Scientist: The target is an acyltransferase from Bacteroidota, or possibly one domain of it. What is the site like?

Colleague: It is largely helical, with hydrophobic side chains bordered by lysines and loops. The structures and binding changes here are all computational predictions, not observations.

Scientist: The target sequence is MSNPRDKFYKYKKVIIFFVKMNSFLPKSINNKLLIWFRGQSGLIGVAIRYVLIKNLARKCGDNVAILEHVFFDAIHLMEFGNNVSINPYCYIAGEIKFGNDIAVANHTSFHSFNHTYSDKNMPIKNQPTVNDPIVVDDDVWFGSGCRILSGVKIGSRVVVAAGAVVSKSIPTKTIVGGVPAKVIKNI

The starting design, a 63-residue minibinder, is SRTATEAEIDRVMAYFDANGDRETTREDVRESLNLLFEMIEVDREQRADAKATGIPLNSPKFQ

A model of the two together, with the target as the first chain:
């Protein structure tokens, strides 16, 4: 049974050729194409989105598989290491750095921007936003339906259980879960 | 299986030439187009298999 990563490396030469071919297009066109091909399923969809993201993200390693119906807000602030997969209906907004060997199950969200609320005389919706980057180290698996909040740093070799709301940084070699997420087990 | 025609290679070469690229060779284009056609065929086969078996195409393991 072939490993999905083998598909990228088998076709790496043609993928990189099209990365170069696509690099001559303005970033605004590449962004429109990324939106246009958001729903394209299968190997071709993953390949097209890789070509686009390689030219749009701040950094993009090898074998980054963005599956269909993944939404990006501010892709130019994002970094992807090697062997990253992001499953359908994930929403990734702001400045997020993904390390290597990351899997994000469906319906998980990352938001690095947050409204401030310190001004007691102003509606929260009118107060300034603050960017607090999210960092995900290597060998991390996110279950479905997770919410990763601003400023969170996730260590290496971590499992985030489905449905978790991660409001605080997570130490290495742990399984976390719940709302708010807490360490369940060391691994 | 499908291979790139000289006309297709010409059009791709013209694109690279128009953008000032002098490093991409005609053989690079031929090889890349032929690999693209192979990849498209693999994708087509995977879609047919998914339809036949009912296993979702976006599964990490396509079986």

Is E31Q predicted to bind the target less well than that design?

Colleague: No, about as well. Binder position 31, in the second helix, loses its salt bridge to target K13. Another appears between binder E23 and target K20, which may compensate. The starting design remains the current lead.

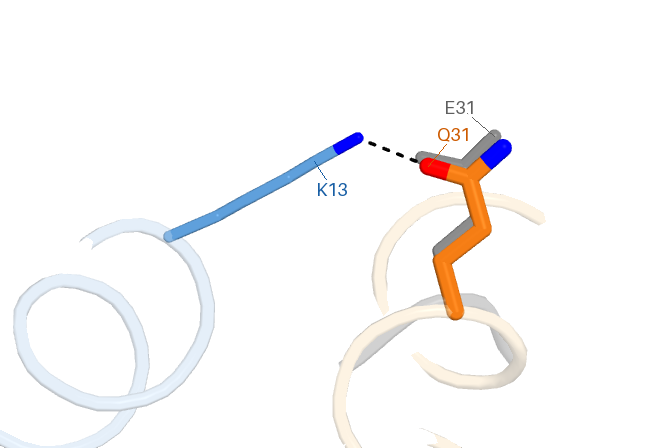
E31Q beside target K13, with the old side chain gray, the new one orange and target residues blue. Throughout, dashed lines are the polar contacts of just the one model drawn; some don't hold up in repeat predictions, and the text doesn't count them.

Scientist: Does F16Y strengthen predicted binding?

Colleague: No, it weakens it. F16, in the binder's first helix, nestles against target F17, K20, M21 and F24. Tyrosine keeps those contacts and adds hydrogen bonds to the backbone of F17 and M21. Perhaps these do not repay the cost of burying a hydroxyl.

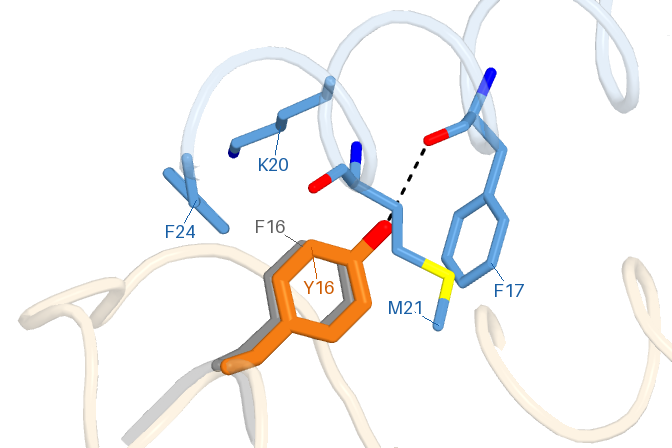
F16Y with target F17, K20, M21 and F24.

Scientist: Would L57R be a stronger or a weaker candidate?

Colleague: Neither; it looks equivalent in the model. This binder loop leucine has no steady target contact, and arginine only grazes target S41 and G42, so little seems gained or lost.

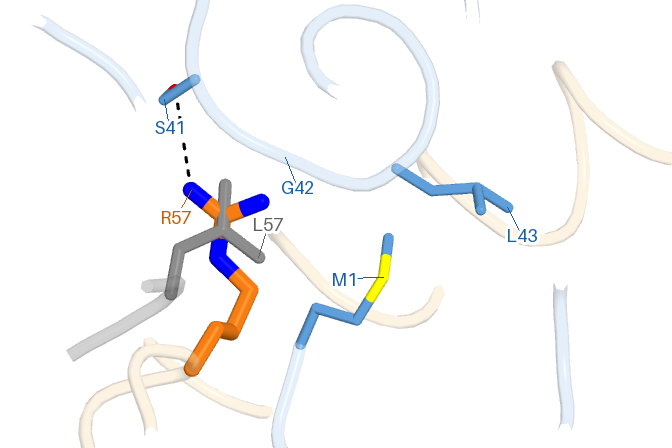
L57R with target M1, S41, G42 and L43.

Scientist: Is V29Q expected to bind less well than the current lead?

Colleague: Yes, far less well. Both side chains reach target F17 from the binder's second helix, so the contacts alone don't explain it. A compact, nonpolar valine probably suits that aromatic ring better than a long, polar glutamine.

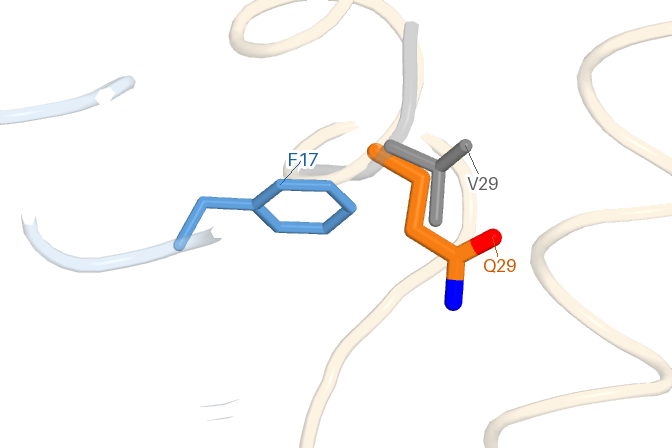
V29Q with target F17.

Scientist: Does R47L strengthen binding in the model?

Colleague: No, it stays about the same. R47, in the binder's second helix, hydrogen-bonds to target S41, including its backbone, whereas leucine only brushes S41 and G42. The pose shifts, bringing binder I40 against target I44 and binder D43 against target G42, which may offset the loss.

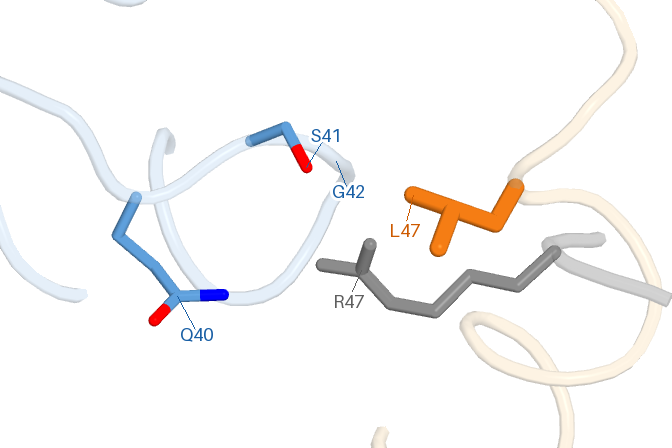
R47L with target Q40, S41 and G42.

Scientist: Would D21T make a stronger or a weaker candidate?

Colleague: Weaker, by the prediction. The binder's loop aspartate forms a salt bridge with target K20, while neutral threonine finds no lasting partner. Binder V12 gains contact with target F17, apparently too little to compensate.

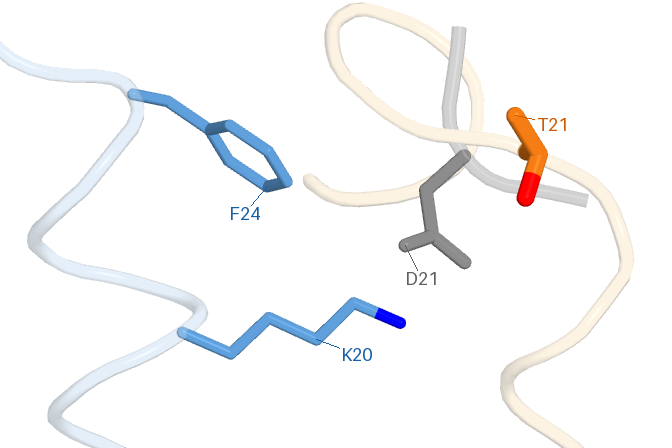
D21T with target K20 and F24.

Scientist: Is Y15H predicted to bind less well?

Colleague: Yes, less well. Y15, in the binder's first helix, lies against target M21 and F24 and hydrogen-bonds to the M21 backbone. The shorter histidine keeps the packing but loses the bond. That may be the cost, despite new contacts from binder E23 to target K20 and binder F62 to target W141.

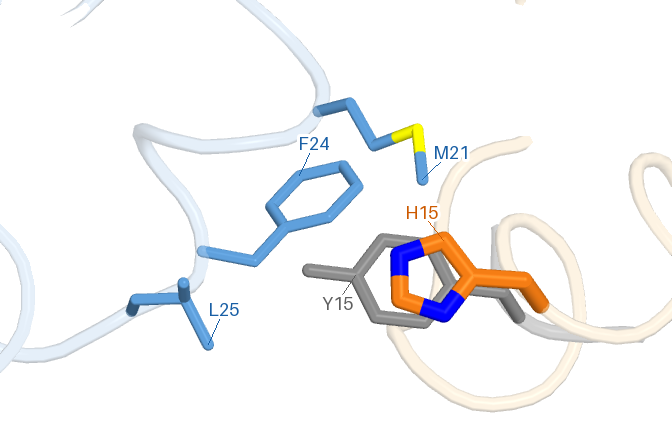
Y15H with target M21, F24 and L25.

Scientist: Does N58S strengthen predicted binding?

Colleague: Yes, it does. The binder's loop asparagine has no steady contact, but serine settles against target P88. Binder V12 also meets target F17, and binder Q63 meets target L67. The smaller side chain may let the loop sit closer. This variant becomes the current lead, and later changes build on it.

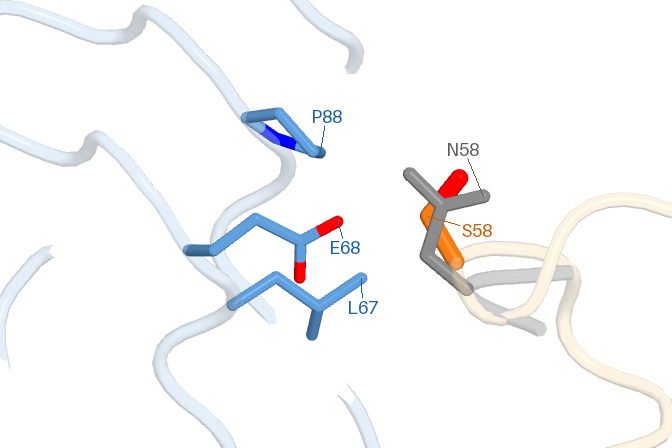
N58S with target L67, E68 and P88.

Scientist: Would L57I be a stronger or a weaker candidate?

Colleague: Weaker, the model suggests. Leucine skims target S41, and isoleucine skims G42. Binder M39 gains target L43, but binder S58 and Q63 lose target P88 and L67. Branching so near the backbone may disturb the loop.

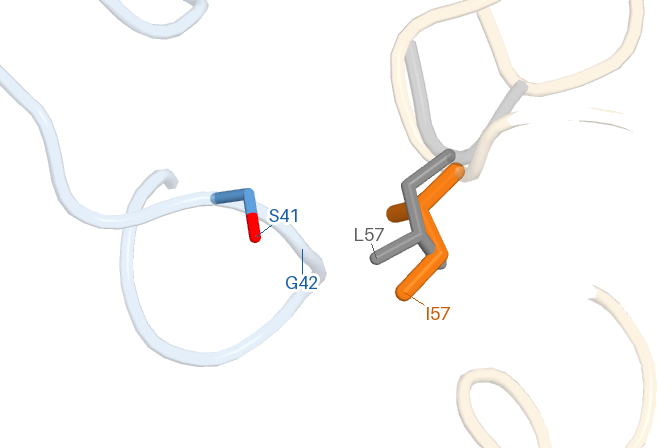
L57I with target S41 and G42.

Scientist: Is S32V expected to bind less well than the current lead?

Colleague: Yes, far less well. Serine, in the binder's second helix, sits against target V14 and F17. With valine, the complex cannot be placed reliably, so any explanation is tentative. Its branched shape may fit poorly, and it lacks serine's polarity.

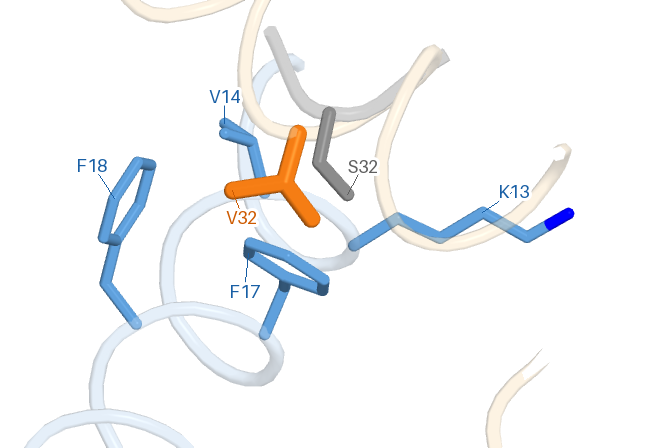
S32V laid onto the earlier design's pose, with target K13, V14, F17 and F18.

Scientist: Does N19Q strengthen binding in the model?

Colleague: No, it stays about the same. Either amide rests against target F24 from the binder's first helix, so the extra length seems to matter little.

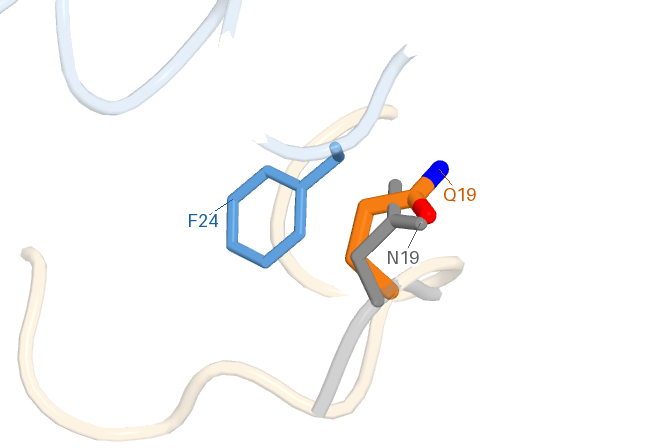
N19Q with target F24.

Scientist: Would D21Y be a stronger or a weaker candidate?

Colleague: Neither; it is predicted to be equivalent. Tyrosine trades the salt bridge for packing against target K20 and F24, and binder V12 gains target M21. Binder F16 and T24 lose their contacts with K20, and binder Q63 loses target L67. The ring may supply compensation that threonine cannot.

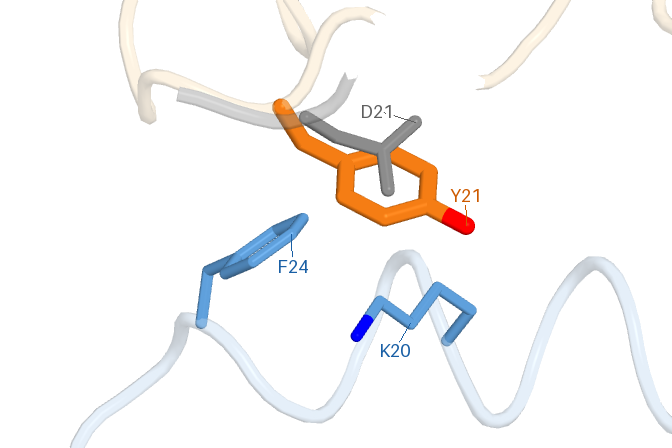
D21Y with target K20 and F24.

Scientist: Is D21E predicted to bind less well?

Colleague: Yes, less well. Glutamate keeps the salt bridge to target K20 and adds packing against K20 and F24, so the contacts don't account for the result. Aspartate's shorter side chain may suit the binder's loop better; charge alone seems insufficient.

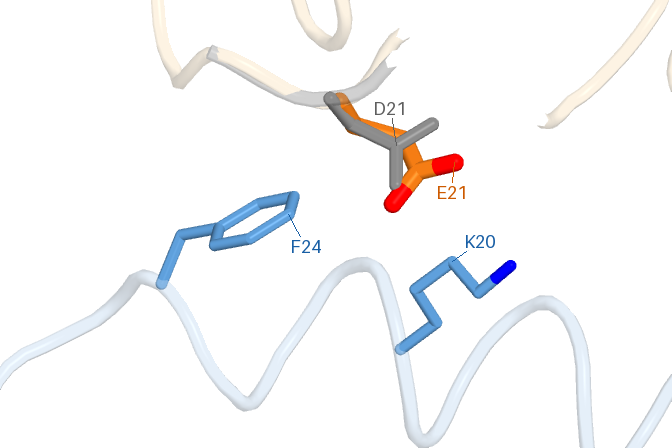
D21E with target K20 and F24.

Scientist: Does L36F strengthen predicted binding?

Colleague: No, it weakens it. Both residues contact target F18 from the binder's second helix, but binder V12 loses target F17. The bulkier ring may nudge the neighboring packing out of place.

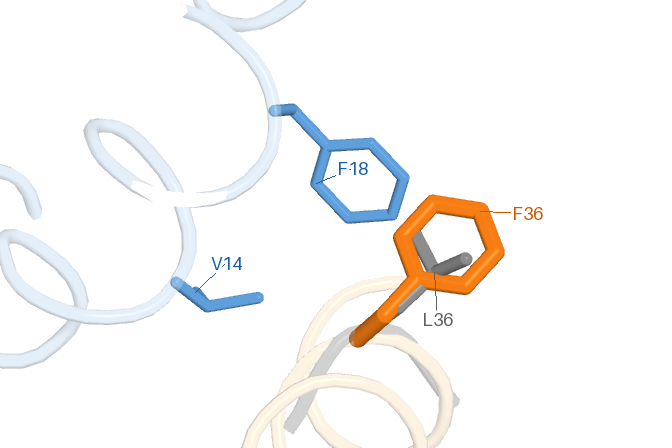
L36F with target V14 and F18.

Scientist: Would F16Y be a stronger or a weaker candidate now that the binder carries N58S?

Colleague: Weaker again, in the prediction. Tyrosine makes the same backbone hydrogen bonds and stays against target F17, M21 and F24, but loses K20, while binder M39 gains target L43. This patch seems to prefer a ring without the hydroxyl.

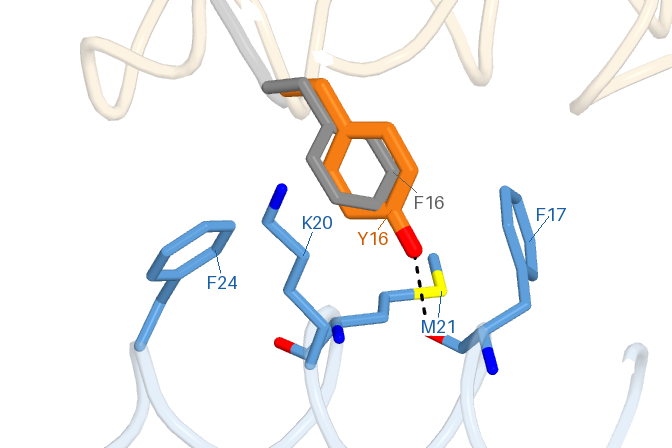
F16Y with target F17, K20, M21 and F24.

Scientist: Is E38A expected to bind less well than the current lead?

Colleague: Yes, less well. E38, in the binder's second helix, forms a salt bridge with target K10 and both hydrogen-bonds to and leans on target Y11. Alanine hardly reaches Y11, and the missing polar interactions probably matter. Binder S58 also loses target P88, though binder M39 gains target L43.

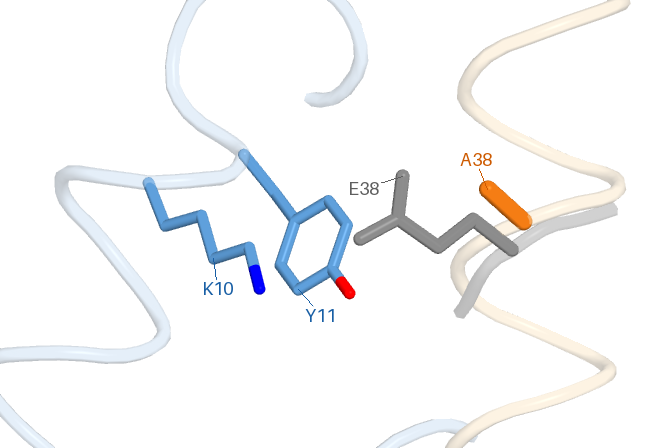
E38A with target K10 and Y11.

Scientist: Does Q63H strengthen binding in the model?

Colleague: No, it weakens it. The binder's terminal glutamine lies against target L67, whereas histidine only grazes target A105 and W141. Binder L57 gains packing with target S41 and G42, but binder S58 loses target P88. The tail seems to rearrange unfavorably.

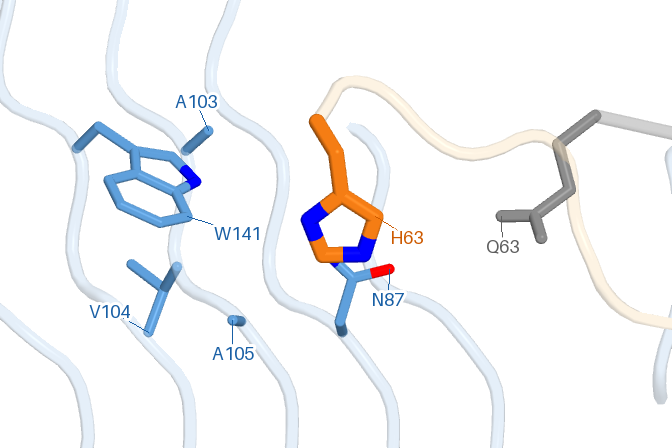
Q63H, with the old binder laid onto the new pose, beside target N87, A103, V104, A105 and W141.

Scientist: Would S32N be a stronger or a weaker candidate?

Colleague: Stronger, by the prediction, and it becomes the current lead. Like serine, asparagine contacts target V14 and F17, while binder V12 switches from target F17 to M21. The contacts don't settle why it helps. It may fill the space better than serine while staying polar and avoiding valine's branch next to the backbone.

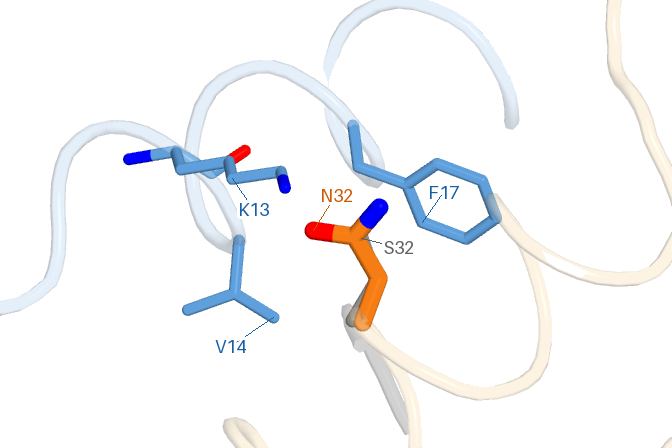
S32N with target K13, V14 and F17.

Scientist: Which design is best overall?

Colleague: The one carrying N58S+S32N. It is predicted to bind far better than the start, and its interface is modelled with confidence. Its sequence is SRTATEAEIDRVMAYFDANGDRETTREDVRENLNLLFEMIEVDREQRADAKATGIPLSSPKFQ

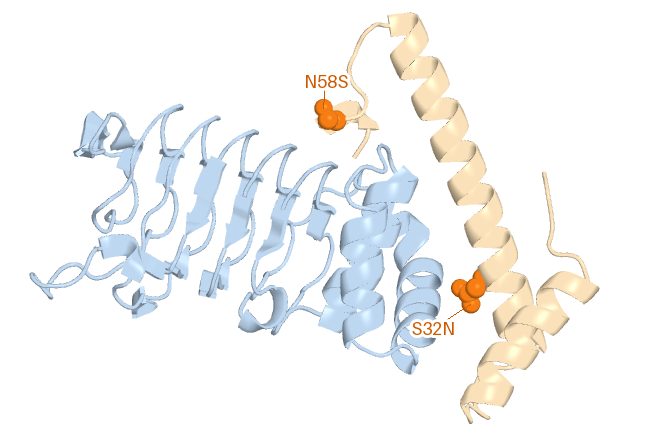
The final complex, with the target pale blue, the binder pale orange and side chains that differ from the start as orange spheres.

Scientist: So what does this target want from a binder?

Colleague: The predictions favor closely fitted packing over target V14, F17, F18, M21 and F24. On the binder, that means tyrosine at 15 with its hydrogen bond to the target backbone, phenylalanine at 16, compact valine at 29, polar asparagine at 32 and leucine at 36. Binder M39, I40, V42 and D43 extend the interface over target L43 and I44, though they are not varied here.

Around that core, they favor glutamate at binder position 38 for target K10 and Y11, and aspartate at 21 for target K20, with tyrosine an equivalent alternative. In the tail, they favor a small serine at 58 against target P88 and glutamine at 63, which ends up in a backbone hydrogen bond with target K7. Binder positions 19, 31 and 47 tolerate the changes tried.

They argue most strongly against glutamine at 29 and valine at 32, and also against histidine at 15 or 63, tyrosine at 16, threonine or glutamate at 21, phenylalanine at 36, alanine at 38 and isoleucine at 57. An extra hydrogen bond or a larger side chain does not by itself improve predicted binding.